# Shaping an antibody interface against PncC

One lysine, in a loop just ahead of a strand, stood out at this site on the nicotinamide-nucleotide amidohydrolase PncC from a Chlamydiota bacterium: two heavy-chain loops of the starting antibody Fv converged on it. All structures and binding changes here were computed, and none was confirmed by measurement.

Target: MSQQEKIHQLLIEKRKTLAIAESCSGGHLAAKFTSIPDASKYFLGSMITYSNALKEKVLSVSKETLRVSGAASRETADEMLIGLMKISDADFGIAVTGIAGPSGGTKEKPIGTVFIAVGAKNKKPHIIECHFEGDRASIMEASCQKALEEFSYLIQD

Starting Fv: VH: EVQLVQSGAEVKKPGSSVKVSCKASGGSFSRFANNWVRQAPGQGLEWMGGIVLAYDSINYAQKFQGRVTITADESTSTAYMELSSLRSEDTAVYFCARPRYPSSDYLEIWGQGTMVTVSS VL: QSVLTQPPSASGTPGLRVTISCSGSSSRIGRNSINWYQHLPGTAPKLLIHSNKKRASGVPDRFSGSKSGTSASLAISGLQSEDEADYYCAAYRYSSSIWVFGGGTKLTVL

Here is the predicted structure of the unmutated complex.
Amino acid sequence: MSQQEKIHQLLIEKRKTLAIAESCSGGHLAAKFTSIPDASKYFLGSMITYSNALKEKVLSVSKETLRVSGAASRETADEMLIGLMKISDADFGIAVTGIAGPSGGTKEKPIGTVFIAVGAKNKKPHIIECHFEGDRASIMEASCQKALEEFSYLIQD
Amino acid sequence: EVQLVQSGAEVKKPGSSVKVSCKASGGSFSRFANNWVRQAPGQGLEWMGGIVLAYDSINYAQKFQGRVTITADESTSTAYMELSSLRSEDTAVYFCARPRYPSSDYLEIWGQGTMVTVSS
Amino acid sequence: QSVLTQPPSASGTPGLRVTISCSGSSSRIGRNSINWYQHLPGTAPKLLIHSNKKRASGVPDRFSGSKSGTSASLAISGLQSEDEADYYCAAYRYSSSIWVFGGGTKLTVL
């Protein structure tokens, strides 16, 4: 049973909702859930804030955070999740931002640097810094799988 | 650099309550996890609970559930921990602590500690 | 059950290396980041290591941390008399937003 299938069953059983904010994952994380029939019983949707402008406008990520820490940062992942939870009023949220490549990496944040935030309403989110290997498609898939893994831990407690 | 300044030492009788304050100097307040950790004489460190205003998050250690109340006031950048129904084993130094950065999950900034003595 | 187990005491010789262990369940150690604190009597605890192995600001290189399976360790190389203190491992469980501290290890430098 896949991670998303386990999460699907748990969210229906708990009668809890999920919303997602994506950047480098490009909607692939949302697709893991929408590929399962009856996902609408818990899945509110995904906000694909790919550009900094949309992170600011849709999720209220601050210009200062984007300027100082960059889009691929713990701070940006944190603010994406805060904004997501406010707009969606979901019980749970996942935010993903990072550098999938083949360009955009630096020495300090190489290609494959991804930040994943998982959280529940009225709880401080958990933010994970990841360093994936491979090409763009591999990094995007690894980001989705890690997000599902960390979220599974959150809801099973 | 932010500092956490706690209220002064207190001497209390069994059965009463104590409320310890922790004021943060400088910087934003509401996104930081404000935590309380105590140490009784001869004992180890014990997390009591914490609050993060930005997430409406208040959590307590099971041992203190029902006796501890943690609050915060953003306008004064001050967190509070109130422990009720005091017993002699509650004699301890009480610390407040928080992360250096809002997004961090580790307690780097500590107050100076507040000695609470419970004696009859 | 959220218990982190440390030896109650340890001793080391100046200039040599000492390790302090921290063990717990796979859900507490294997999944969660482990932090290490130094506590000197009469002072506030001082963060040494966060995120299993990352040194906090101003912490000397001779302090290092590691985690493997259900066990974590703090190592102090080039042991100095000033390292005599109590040492605590701690974990944060983000699903419940709780901290757990180990029982502490009193390090004596002989």

Binder residues carry HC (heavy chain) or LC (light chain), numbered sequentially along each chain. Unprefixed residues, including that lysine, K124, are the target's. Each candidate was built on the best design so far, the baseline, and compared with it.

## 1. HC N59->D, LC R31->Q and LC Y94->E

This set was predicted to underperform the baseline by a wide margin, and yielded no reliable pose. HC N59 had hydrogen-bonded to K123, LC R31 had paired with D157, and LC Y94 had rested on H126 and L154 while hydrogen-bonding to E150. Removing a cation and adding an acid near these carboxylates may have been costly, but no replacement was isolated.

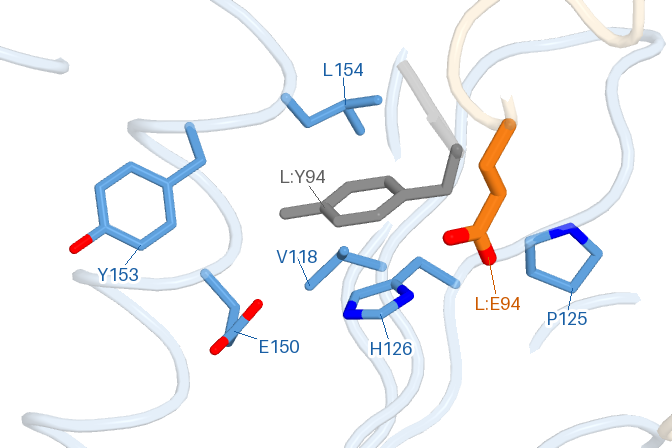
LC Y94->E near H126, E150 and L154, with the old side chain gray, the new one orange and target residues blue. These views use one predicted model apiece and draw its polar contacts as dashes; a bond that most other predictions lack is treated as absent in the text.

## 2. LC S95->L

Engineered into the baseline, LC S95->L loosened predicted binding. This CDR-L3 serine had hydrogen-bonded to D157. Leucine still lay against L154 and gained a backbone bond to K123, but had no hydroxyl for the aspartate. HC D105 also lost its bonds to K124 and H126, suggesting that the bulkier residue shifted the fit.

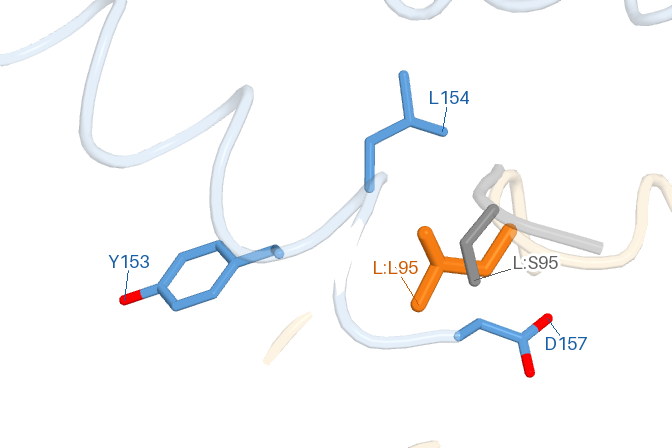
LC S95->L beside Y153, L154 and D157.

## 3. HC R31->H, HC Y55->N and HC S103->A

Calculations indicated that these replacements strongly disfavored complex formation, leaving the pose uncertain. HC R31 had formed salt bridges with D78 and E79, and HC S103 had touched R74. HC Y55 had hydrogen-bonded to D78 while lying against I82 and K123 through P125, a span that asparagine probably could not cover. Blame could not be apportioned.

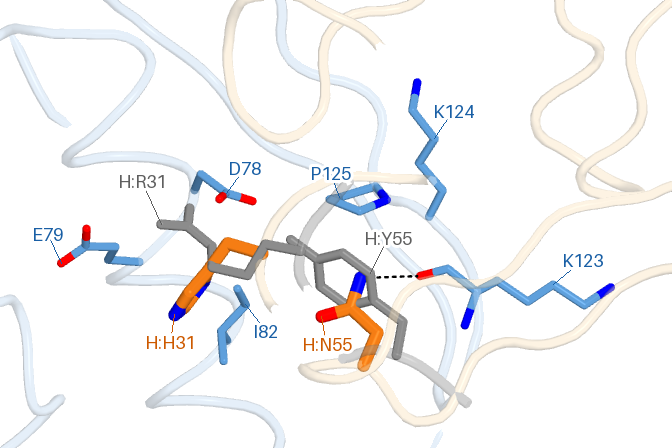
HC Y55->N and HC R31->H near D78, E79, I82 and K124.

## 4. HC S104->L

This CDR-H3 replacement seemed to help modelled binding. Leucine kept the backbone hydrogen bond to K124 and added packing against R74. An arginine's aliphatic stem offers a nonpolar surface, which the longer side chain plausibly exploited. This candidate became the baseline.

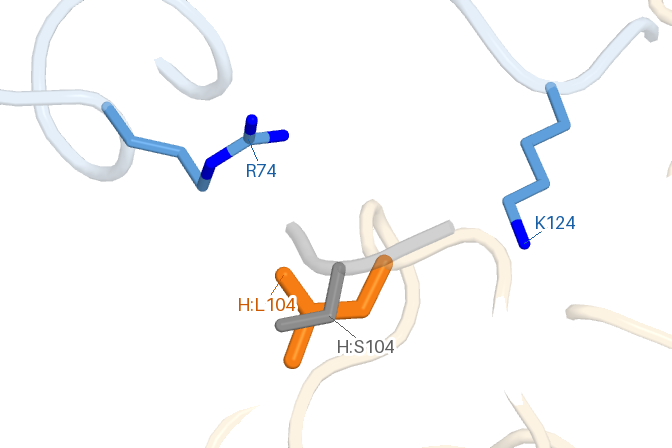
HC S104->L with R74 and K124.

## 5. HC Y55->K, HC S103->A and HC D105->K

With these replacements, the binder was expected to be a far looser partner, and no dependable pose emerged. In the baseline, HC Y55 bridged D78 and the K124 loop, HC S103 touched D78, and HC D105 grazed K124. Losing the ring and bringing two lysines toward a lysine-bearing loop were both plausible, unseparated causes.

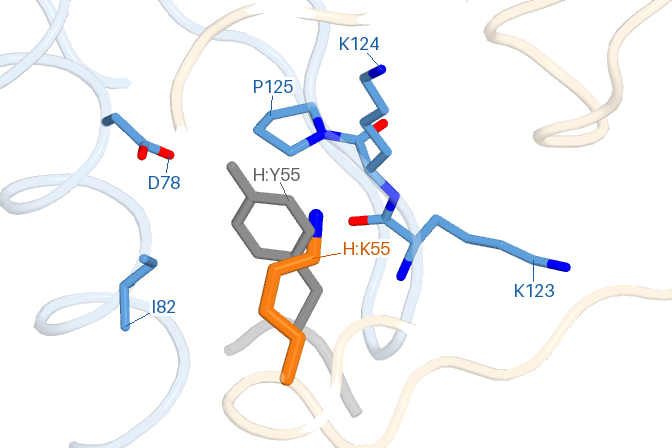
HC Y55->K laid onto the earlier design's pose, near D78, I82, K123 and K124.

## 6. HC Y106->A

With HC Y106->A, the binder gripped the target worse in the model. Neither residue made a lasting target contact, yet HC L104 lost its packing on R74. The tyrosine may therefore have supported the shape of CDR-H3 from behind the interface.

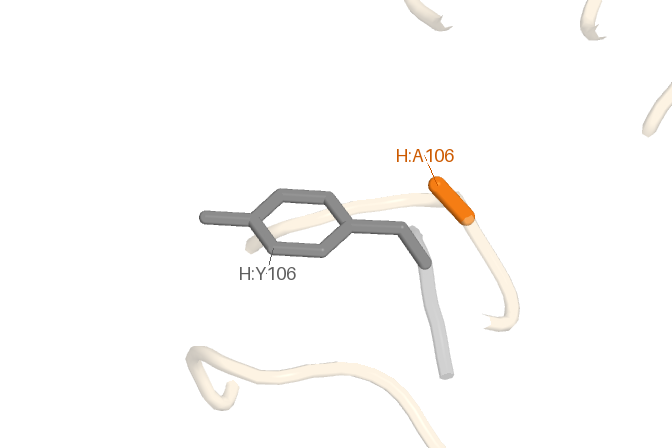
HC Y106->A, with no target residue close enough to be drawn.

## 7. HC D56->Y

This CDR-H2 candidate underperformed the baseline in predicted binding. Aspartate and tyrosine alike only brushed N122, so the added ring found little to rest on. The contacts did not explain the decline.

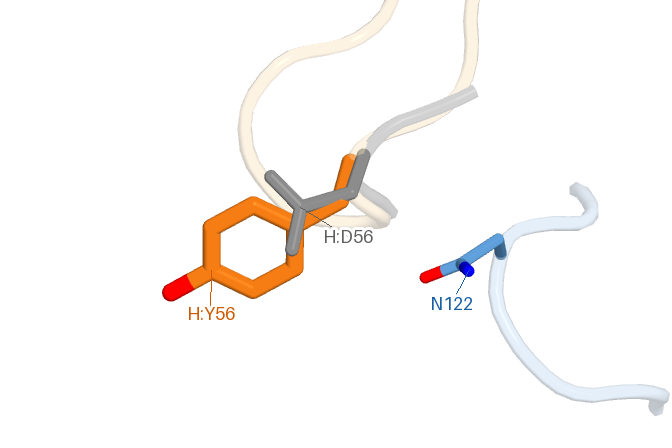
HC D56->Y beside N122.

## 8. LC Y94->V

Introducing LC Y94->V weakened computed binding. In this baseline the tyrosine lay against both P125 and H126, whereas valine reached only H126. A broad, flat side chain apparently suited these neighboring rings better than a short, branched one.

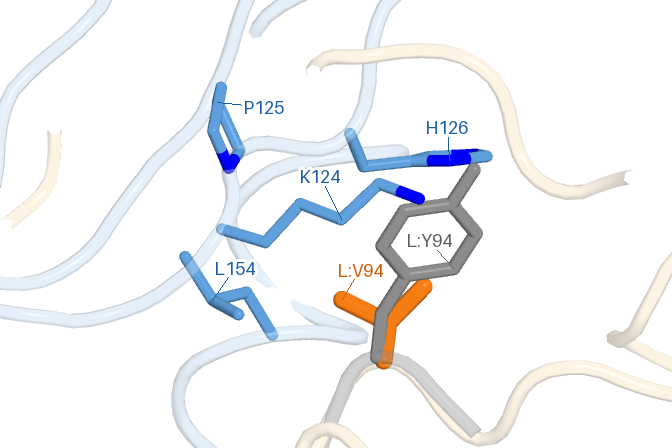
LC Y94->V near P125 and H126.

## 9. HC R31->K

Calculations indicated that HC R31->K was roughly neutral toward complex formation. The CDR-H1 arginine had a salt bridge to D78, while lysine kept the charge but held no persistent contact. That particular bridge thus seemed to contribute little. The baseline retained arginine.

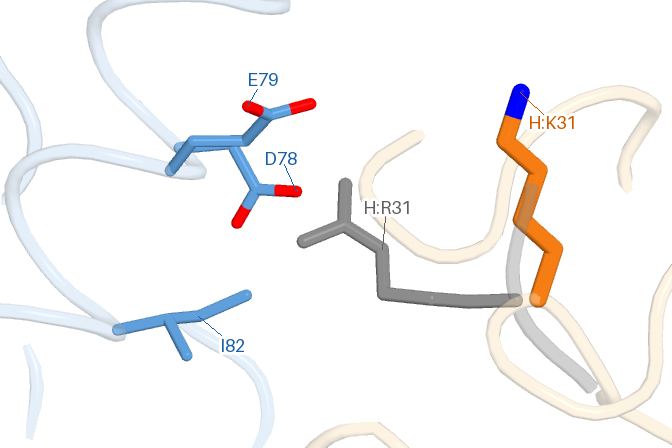
HC R31->K near D78 and E79.

## 10. HC R31->S, HC P102->G and LC S97->R

Together these seemed to hurt modelled binding severely, and the binder could not be placed with confidence. HC R31 had paired with D78, HC P102 had made a backbone bond to K124, and LC S97 had skimmed K123 and K124. Glycine may have slackened CDR-H3, or the new arginine may have repelled the lysines; neither idea was tested alone.

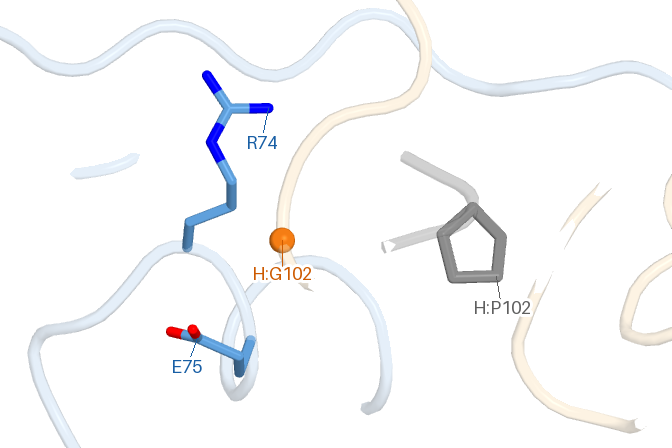
HC P102->G laid onto the earlier design's pose, with R74 and E75.

## 11. HC L104->Y, HC D105->E and LC R31->L

This combination was predicted to make a tighter partner. HC Y104 preserved both the R74 packing and the backbone bond to K124. Where aspartate had grazed K124, the longer HC E105 packed against H126 and hydrogen-bonded to it. LC L31 gave up the arginine's packing on Y153, keeping only a glancing touch, while LC Y94 and LC S97 gained bonds to K123. The extra reach in CDR-H3 was a plausible, though unisolated, source of the gain. All three replacements entered the baseline.

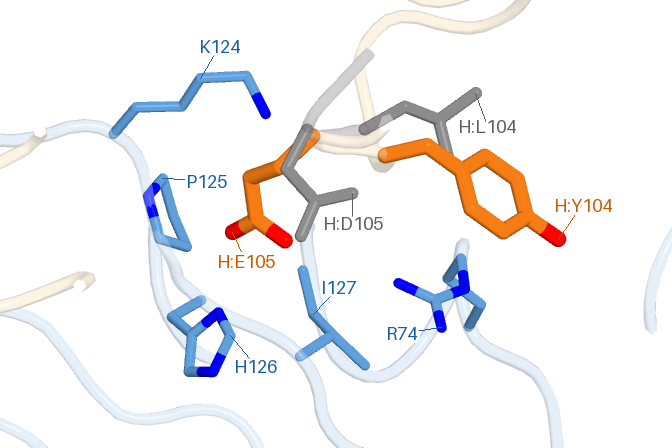
HC L104->Y and HC D105->E near R74, K124 and H126.

## 12. HC V52->Y, HC S103->A and LC L31->R

With this set, the binder's computed grip improved. HC Y52, like the valine, lay against K124, but offered its stem a broader face. HC A103 stayed on D78 and exchanged a backbone bond to R74 for one to K124. The restored LC R31 packed on Y153 and formed a salt bridge with E150. Elsewhere, HC Y55 regained D78 and I82, while HC R31 lost its bridge to D78. The three were carried forward together.

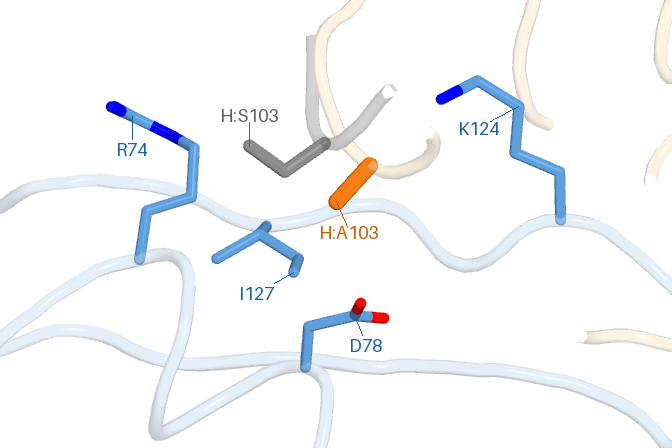
HC S103->A among R74, D78 and K124.

## 13. HC Y55->R

This candidate fell far below the baseline in predicted binding. Arginine formed a salt bridge with D78 and still touched I82 and P125, but lost the tyrosine's packing on K123 and K124. HC E105 also lost its bond to H126. A neutral ring apparently suited this gap between an acid and two lysines better than a cation, consistent with the earlier sets that replaced it with asparagine or lysine.

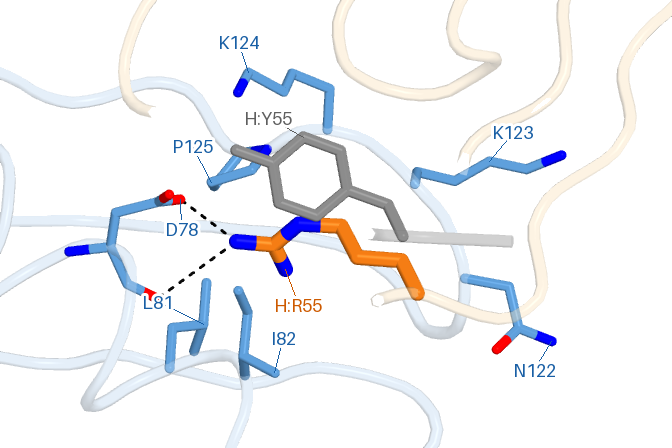
HC Y55->R among D78, I82, K123, K124 and P125.

## 14. HC A103->S

Engineered into the baseline, this reversion left predicted binding about the same. Serine lost the packing on D78 but kept the backbone bond to K124. The gain in candidate 12 therefore probably came from HC Y52, LC R31 or both. Alanine stayed.

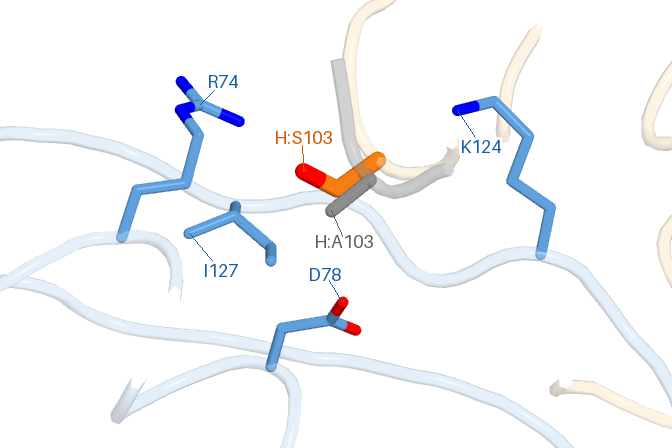
HC A103->S near R74, D78 and K124.

## What the predictions favored

Candidate 12 was the best overall, with a confidently modelled interface and far better predicted binding than the start. Its net replacements were HC V52->Y, HC S103->A, HC S104->Y and HC D105->E.

Final Fv: VH: EVQLVQSGAEVKKPGSSVKVSCKASGGSFSRFANNWVRQAPGQGLEWMGGIYLAYDSINYAQKFQGRVTITADESTSTAYMELSSLRSEDTAVYFCARPRYPAYEYLEIWGQGTMVTVSS VL: QSVLTQPPSASGTPGLRVTISCSGSSSRIGRNSINWYQHLPGTAPKLLIHSNKKRASGVPDRFSGSKSGTSASLAISGLQSEDEADYYCAAYRYSSSIWVFGGGTKLTVL

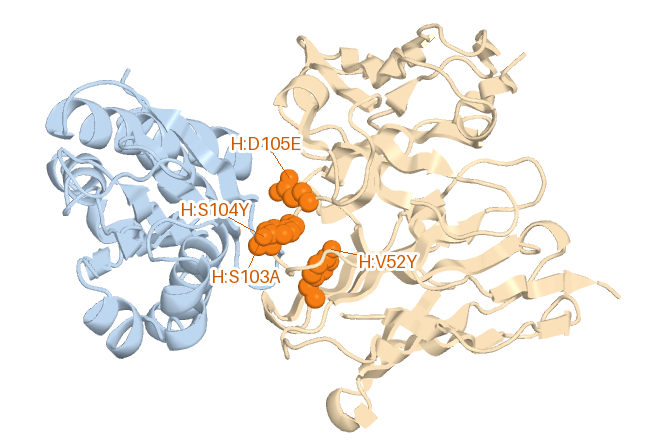
The final complex, with the target pale blue, the binder pale orange and side chains that differ from the start as orange spheres.

The predictions favored enclosing K124 with backbone hydrogen bonds from HC 102 to 104 and aromatic packing, above all from HC Y55, which also reached D78 and I82. They favored a large side chain at HC 104 against R74, a ring at LC 94 against H126, and a small hydrogen-bond donor at LC 95 for D157. HC Y52 on K124, HC E105 on H126 and LC R31 on E150 and Y153 were supported only in combinations.

HC 103 tolerated alanine or serine, and HC 31 arginine or lysine. The predictions argued against a cation at HC 55, leucine at LC 95, tyrosine at HC 56, and trimming the rings at LC 94 or HC 106, even though the latter had no lasting target contact.